The target is MntR, a bacterial transcriptional regulator, with this sequence: MNTEPGGRSDSTQRSAASPKTGGAPDPAFAQRFARTREDHASETAEDYVELIDQLHREQGEARVVDIAARLGVSHVTASRTIARLQKDGLVTARKYRAIFLTELGVALARESRRRHAVVLDFLRALGVGDVQAHLDAEGIEHHTSPETLAAMERFLRGSETR

The starting design is a 74-residue minibinder: MKKKFKNLEEAADAFMKYFYEEKGDSNDKNNEEFLAQFEEVFKEFYEKYGDRIGLSFEEAKEEFKKLYKEIFIQ

Predicted complex (target, then binder):
């Protein structure tokens, strides 16, 4: 009697789920991919508002041609992105050349810079060399959840005290 | 300038660069004035670079007009 009859699979399959169950779509897995696509769009917006802020500090104005050159994208791509950021309320485009951050755009630029600094300091605290820490921070910062950033901040505060 | 554009996307990029570098402030224009500005700038661009574009004047104008509207006309 070696048959294990597959008893009944009733609807009450609570919490006993093993991580190894079959290839059925896992909602958490799909959610991770959806977040990645959203992160890419957010990453583009963050890069643009940071650069616009920097150009204003460096040269007093931000122009589409400068943005295209700095990011290594076409003028068409930069123009489309700026139009989208304006629709999203992050920038205003006065005259064909002049681009300004809104209050929302400034806030996004500040938060993006803050996140970069936290990730960088965390990598340094782990003992990552300065050059590699900067490279890795660039790769990580746009994909770090608020929960993970808060954990990094707590770690840094803990290693500072005492 | 000496070579044909590789494709329509490259030609469109050249047009946008030309537009940004050769024309001034347009924020005070209504949509009708924006479209009139497009017509003028595109005609100038095509006179200079049209033989590097693999499309007729009307074909290229229609394609670049779509891009212009997407960027400048809300």
């Amino acid at each position: 009697m070696n048959t294990e009859p597959g008893g009944r699979s009733d609807s009450t399959q609570r919490s006993a789920a093993s991580p190894k169950t079959g290839g059925a779509p896992d909602p958490a897995f799909a959610q991770r991919f959806a977040r990645t696509r959203e992160d890419h769009a957010s990453e583009t917006a963050e890069d643009y508002v940071e650069l616009i802020d920097q150009l204003h500090r460096e040269q007093g104005e931000a122009r589409v041609v400068d943005i295209a050159a700095r990011l290594g994208v076409s003028h068409v791509t930069a123009s489309r992105t700026i139009a989208r950021l304006q629709k999203d309320g992050l920038v205003t485009a006065r005259k064909y050349r002049a681009i300004f951050l809104t209050e929302l755009g400034v806030a996004l630029a500040r938060e993006s810079r803050r996140r970069h600094a936290v990730v960088l300091d965390f990598l340094r605290a782990l003992g990552v060399g300065d050059v590699q820490a900067h490279l890795d921070a660039e790769g990580i910062e746009h994909h770090t959840s608020p929960e993970t950033l808060a954990a990094m901040e707590r770690f840094l505060r803990g290693s500072e005290t005492r | 300038m000496k070579k044909k554009f590789k494709n329509l996307e490259e030609a469109a990029d050249a047009f946008m660069k030309y537009f940004y570098e050769e024309k001034g402030d347009s924020n005070d224009k209504n949509n009708e004035e924006f479209l009139a500005q497009f017509e003028e700038v595109f005609k100038e661009f095509y006179e200079k670079y049209g033989d590097r574009i693999g499309l007729s004047f009307e074909e290229a104008k229609e394609e670049f007009k779509k891009l212009y509207k997407e960027i400048f006309i809300q």

The site centres on a helical stretch of MntR carrying His75, Val76, Ser79 and Arg80, and on a loop running from Arg94 to Arg97. The binder's first and third helices meet the helical stretch, while its first two helices and the loop between them gather around the target's Tyr96. All structures and binding effects here are computed, not measured. Each variant is compared with the working design, meaning the best one so far.

The binder's Ala12, in helix 1, grazes the target's Val76, and its Glu70, in helix 3, forms a salt bridge with Arg80. How does changing Ala12 to Pro and Glu70 to Asp alter recognition of the target? Predicted recognition worsens sharply, and no reliable bound arrangement emerges. Proline may disrupt the helix, and the shorter aspartate may struggle to reach the arginine, but the two effects cannot be separated.

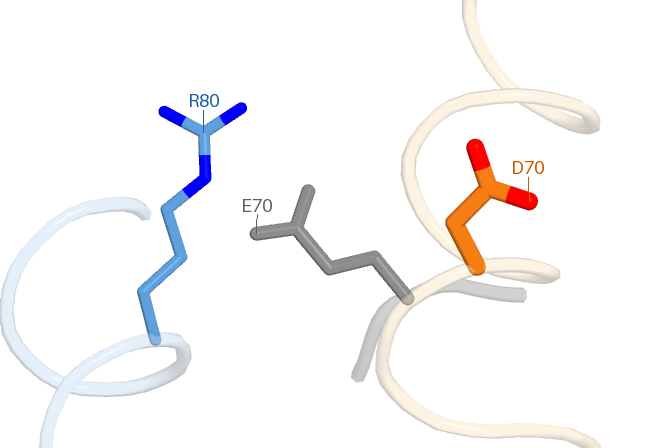
Glu70 to Asp near the target's Arg80, overlaid on the earlier design's pose, with the old side chain gray, the new one orange and target residues blue. These views use one predicted model apiece and draw its polar contacts as dashes; the text goes by what most predictions agree on, which may be fewer bonds.

Ser26, in the binder's loop, rests against the target's Tyr96. What happens to binding in the Ser26 to Tyr variant? It is predicted to stay about level, so the working design is unchanged. The new tyrosine and the binder's Tyr20 both pick up contact with the target's Arg97, but the binder's Phe19 and Gln37 let go of Tyr96. The gains and losses plausibly cancel.

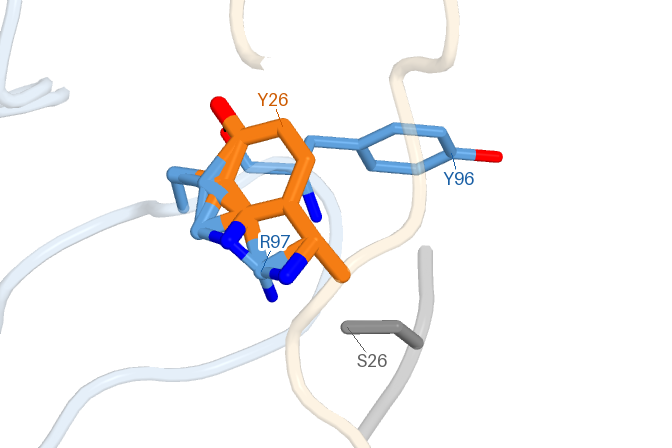
Ser26 to Tyr, with the target's Tyr96 and Arg97.

Asp28, in the same loop, has no lasting contact with MntR. Which direction does affinity move with Asp28 to Pro? Upward, in the prediction, and the substitution joins the working design. Pro28 lies against the target's Tyr96. Elsewhere, the binder's Tyr20 reaches Val65 and its Gln74 hydrogen-bonds to Lys87. Proline restricts the backbone, so it may steady the loop while offering the aromatic ring a nonpolar surface.

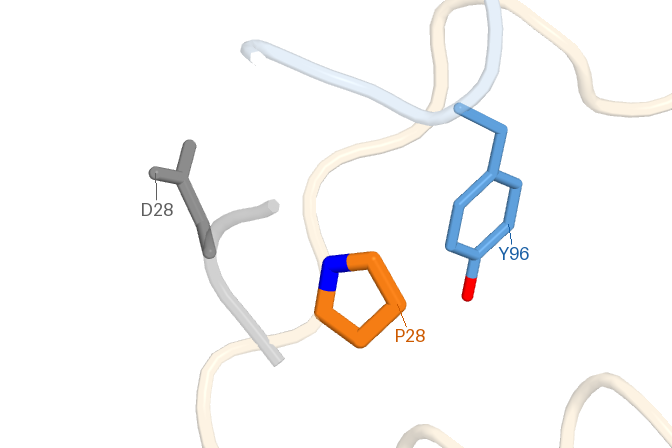
Asp28 to Pro, with the target's Tyr96.

Next door, the binder's Asn27 now only brushes the target's Lys95. What is the impact of Asn27 to Thr on binding strength? Computed strength decreases, and the variant is set aside. Threonine makes fuller contact with Lys95, so the contacts do not explain the drop.

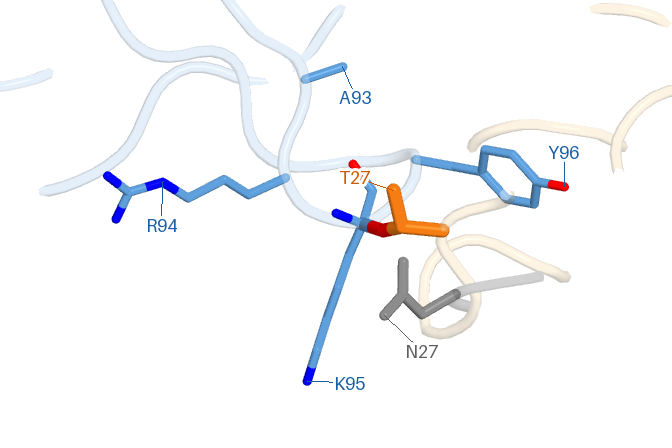
Asn27 to Thr, with the target's Ala93, Arg94, Lys95 and Tyr96.

On the binder's helix 3, Leu67 sits against the target's Val76 and Ile71 against its Ser79. Does the binder do better with Leu67 to Phe and Ile71 to Tyr? No, predicted binding is far worse, with no convincing complex. Two aromatic rings may be too bulky where these helices meet, though either substitution could be responsible.

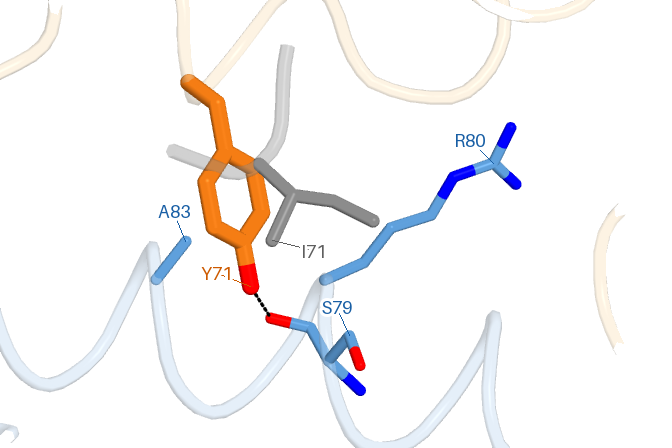
Ile71 to Tyr, with the target's Ser79, Arg80 and Ala83.

Can a variant with only Leu67 to Trp, replacing the side chain that meets the target's Val76, out-bind the working design? No, it is predicted to fall far short, and its placement on MntR is uncertain. A broad, rigid indole probably fits poorly in a space that suits leucine.

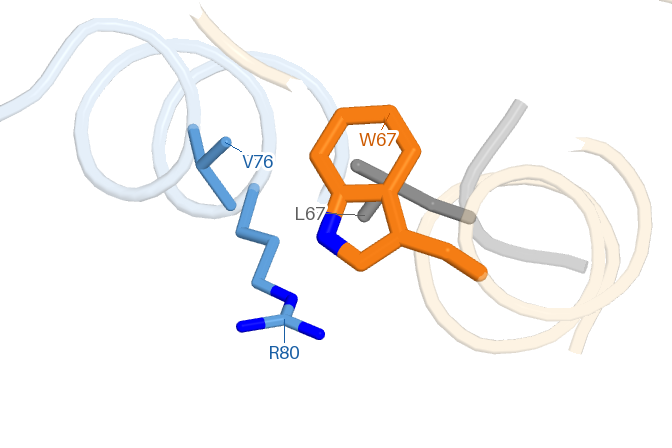
Leu67 to Trp, overlaid on the earlier design's pose, with the target's Val76 and Arg80.

How does Ile71 to Val, which trims the binder side chain touching the target's Ser79, alter recognition? Modelled recognition becomes much worse, leaving no dependable picture of the contacts. Valine keeps isoleucine's branching and is only one carbon smaller, which suggests that this position depends on a close fit.

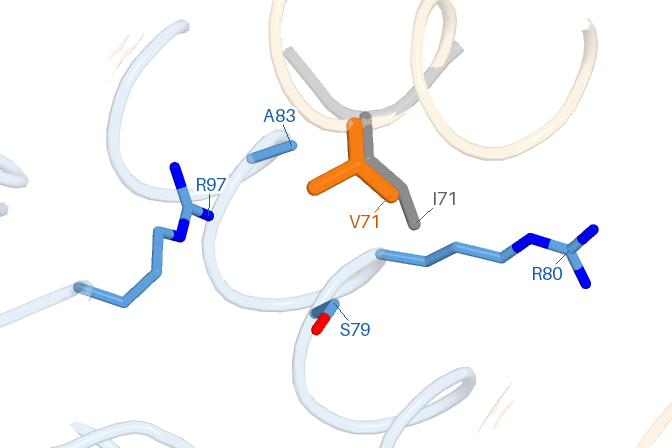
Ile71 to Val, with the target's Ser79, Arg80, Ala83 and Arg97.

Gly24, in the binder's loop, makes backbone-to-backbone hydrogen bonds with the target's Tyr96 and Arg97. What happens to binding with Gly24 to Asp? It is expected to fall steeply, and the binder finds no clear seat. Glycine allows backbone angles that are costly for other residues, and the loop may need that freedom to pair with the target.

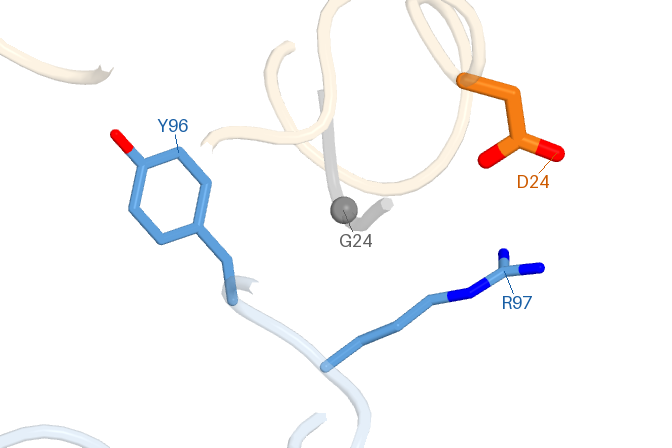
Gly24 to Asp, overlaid on the earlier design's pose, with the target's Tyr96 and Arg97.

The binder's Lys23, at the end of helix 1, lightly touches the target's Tyr96, while its Ile71 meets Ser79. Which way does affinity move with Lys23 to His and Ile71 to Trp? Far downward, by prediction, with no trustworthy bound structure. Tryptophan may overfill the space at position 71, although the histidine could also contribute.

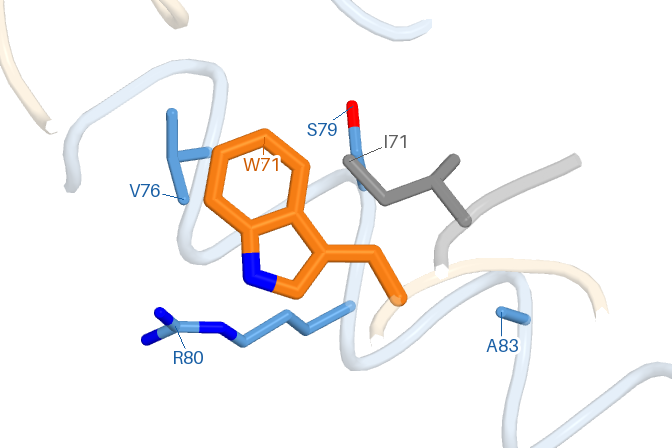
Ile71 to Trp, with the target's Val76, Ser79, Arg80 and Ala83.

What does Leu67 to Lys, at the binder's helix 3 contact with the target's Val76, do to binding strength? Predicted strength drops greatly, and the complex is poorly defined. The likely difficulty is that a compact nonpolar side chain gives way to a long charged one, which is costly to bury beside valine.

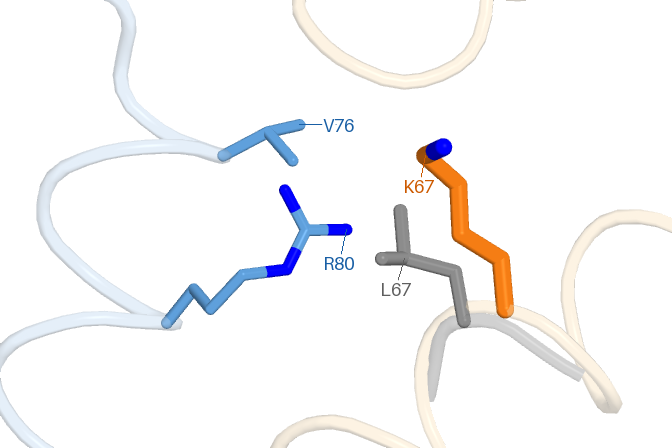
Leu67 to Lys, with the target's Val76 and Arg80.

Phe72, also on the binder's helix 3, leans on the target's Tyr96. Is binding better with Phe72 to Met? No, it is computed to be much worse, and no reliable contacts can be read. Methionine is hydrophobic too, but its flexible chain may be a poor replacement for the shape of a flat phenyl ring.

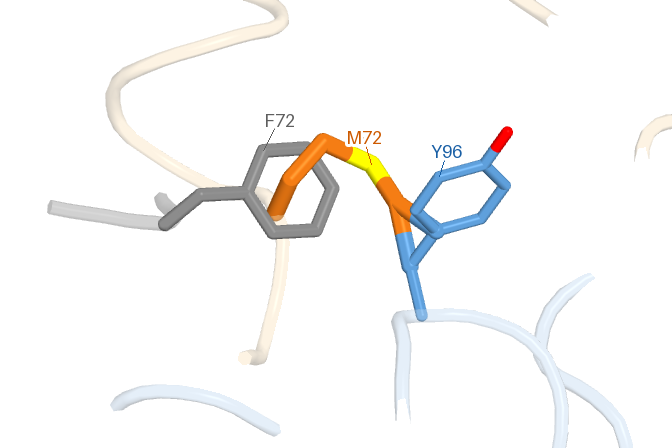
Phe72 to Met, with the target's Tyr96.

Can Phe72 to Tyr, which adds a hydroxyl to that same ring beside the target's Tyr96, beat the working design? No, its predicted binding trails by a wide margin, without a settled position on the target. Aromatic character alone seems insufficient here, and the hydroxyl may lack either room or a hydrogen-bond partner.

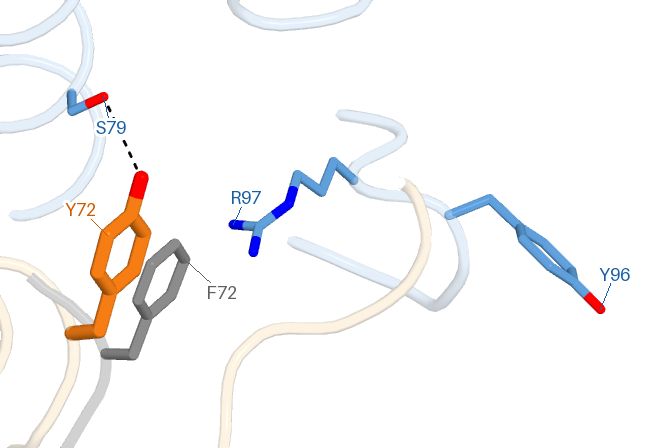
Phe72 to Tyr, with the target's Ser79, Tyr96 and Arg97.

In the binder's helix 2, Gln37 both touches and hydrogen-bonds to the target's Tyr96. How does Gln37 to Asp alter recognition? Predicted recognition improves, and the substitution is carried forward alongside Pro28. Asp37 keeps both interactions. The binder also gains a salt bridge from its Asp25 to Arg97 and contact from its Tyr68 to Tyr96, while its Gln74 trades the hydrogen bond to Lys87 for one to the backbone of Ala83. A shorter, charged acceptor may hold the target's tyrosine in a way that lets the surrounding residues settle closer.

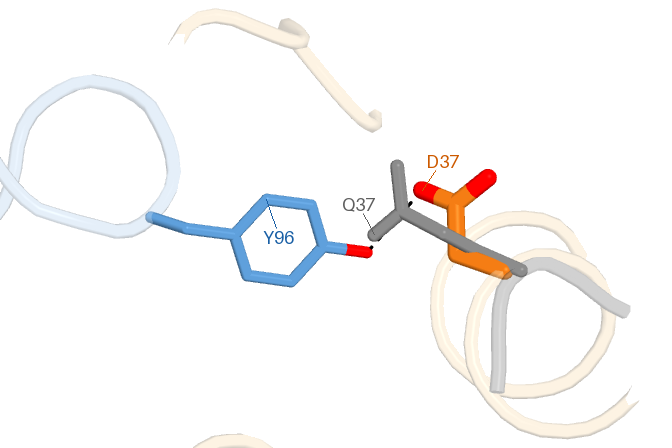
Gln37 to Asp, with the target's Tyr96.

The binder's Ile71 still lies against the target's Ser79. What happens to binding in the Ile71 to Glu variant? It is predicted to go down a long way, with no credible docked arrangement. Although the target's Arg80 is nearby, any attraction to it apparently cannot replace the nonpolar fit of isoleucine.

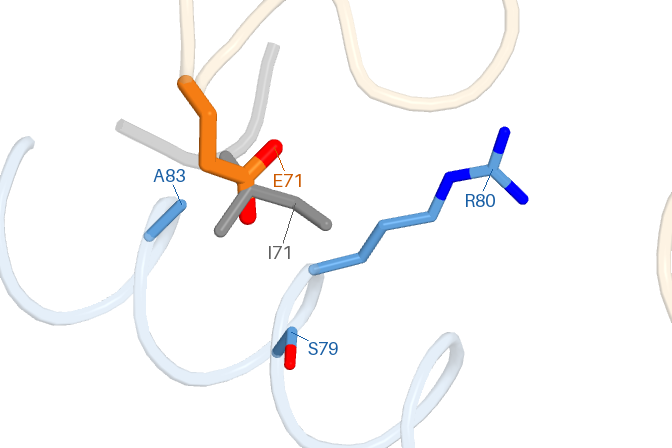
Ile71 to Glu, overlaid on the earlier design's pose, with the target's Ser79, Arg80 and Ala83.

The binder's Ser26 touches the target's Tyr96, and its Glu70 pairs with Arg80. Where does affinity go with Ser26 to Leu and Glu70 to Gly? Computed affinity moves sharply downward, and the binding geometry is unresolved. Glycine cannot make the salt bridge and tends to loosen helices, which could explain the loss, but the leucine is not tested separately.

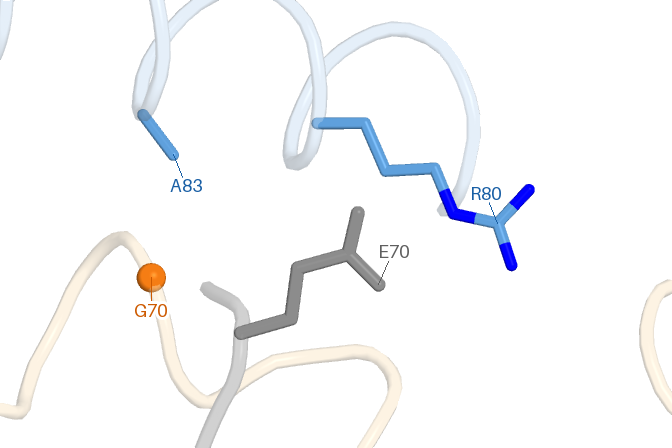
Glu70 to Gly, with the target's Arg80 and Ala83.

In the working design, Asn27 in the loop contacts the target's Lys95, while Tyr68 in helix 3 touches and hydrogen-bonds to the target's Tyr96. What is the impact of Asn27 to Thr together with Tyr68 to Phe? Predicted binding strength increases, and both substitutions are kept. Thr27 lies against Arg94 and Lys95, and Phe68 stays on Tyr96 without the hydrogen bond. The binder's Ser26 gains a backbone-to-backbone hydrogen bond with Tyr96, while its Gln74 loses the one to Ala83.

Asn27 to Thr fares worse on its own in an earlier background, so it is tempting to credit the phenylalanine. However, Asp37 has arrived in between, and no variant isolates Tyr68 to Phe, so the gain can only be assigned to the pair.

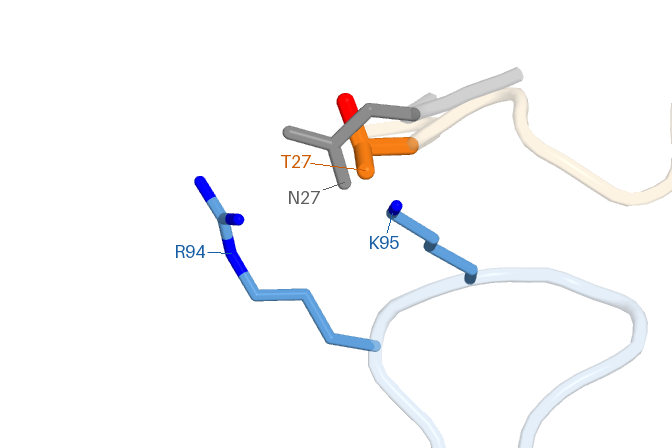
Asn27 to Thr, with the target's Arg94 and Lys95.

Does the binder hold MntR better with Leu67 to His, at the position facing the target's Val76? No, modelled binding is far weaker, and the binder cannot be placed with confidence. A polar ring probably matches neither the shape nor the nonpolar character of leucine, consistent with the other substitutions here.

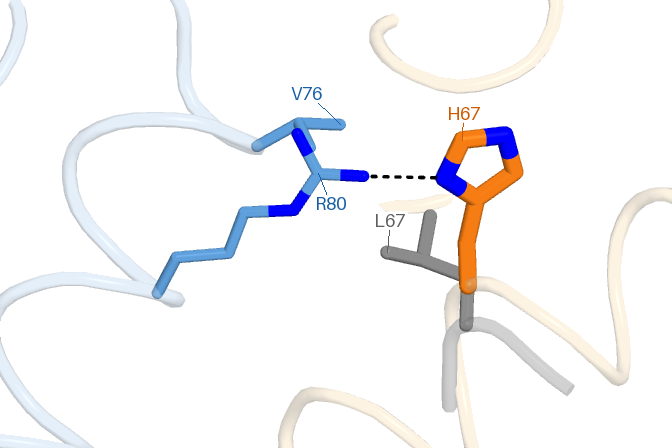
Leu67 to His, with the target's Val76 and Arg80.

The best design overall carries Asn27 to Thr, Asp28 to Pro, Gln37 to Asp and Tyr68 to Phe. It is predicted to bind far better than the start, and its interface is modelled with confidence.

Its sequence is: MKKKFKNLEEAADAFMKYFYEEKGDSTPKNNEEFLADFEEVFKEFYEKYGDRIGLSFEEAKEEFKKLFKEIFIQ

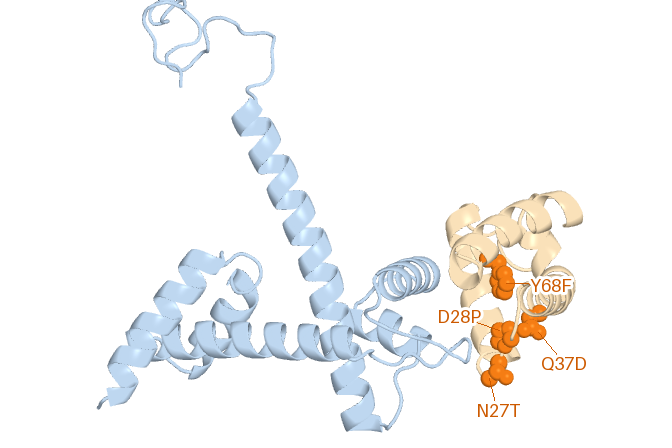
The whole final complex, with the target pale blue, the binder pale orange and side chains that differ from the start as orange spheres.

The predictions favor a binder that surrounds MntR's Tyr96 with mostly nonpolar surfaces, supplied here by Phe19, Tyr20, Pro28, Phe34, Phe68 and Phe72, with Asp37 as a short hydrogen-bond acceptor. They also favor a binder loop that follows the target's loop closely. Gly24 and Ser26 pair with its backbone, Asp25 answers the charge of Arg97, and Thr27 rests on Arg94 and Lys95, though threonine is favored only in the company of Asp37 and Phe68.

At the target's helical stretch, the binder's Asp13 hydrogen-bonds to His75 and the Val76 backbone, Met16 covers Val76, Lys17 lies against His75 and Tyr20 hydrogen-bonds to Ser79. These binder positions are never varied, so their preferences remain untested. On helix 3, the predictions favor leucine at 67, isoleucine at 71 and phenylalanine at 72. Glutamate at 70, opposite the target's Arg80, also looks worth keeping, though that evidence comes only from paired substitutions.

The predictions argue against rings or charges at binder positions 67 and 71, against replacing Gly24 with aspartate and, less certainly, against putting proline or glycine into the contacting helices. Even changes as mild as Ile71 to Val and Phe72 to Tyr carry a large predicted cost, so this face of the binder appears to need the right shape as much as the right chemistry.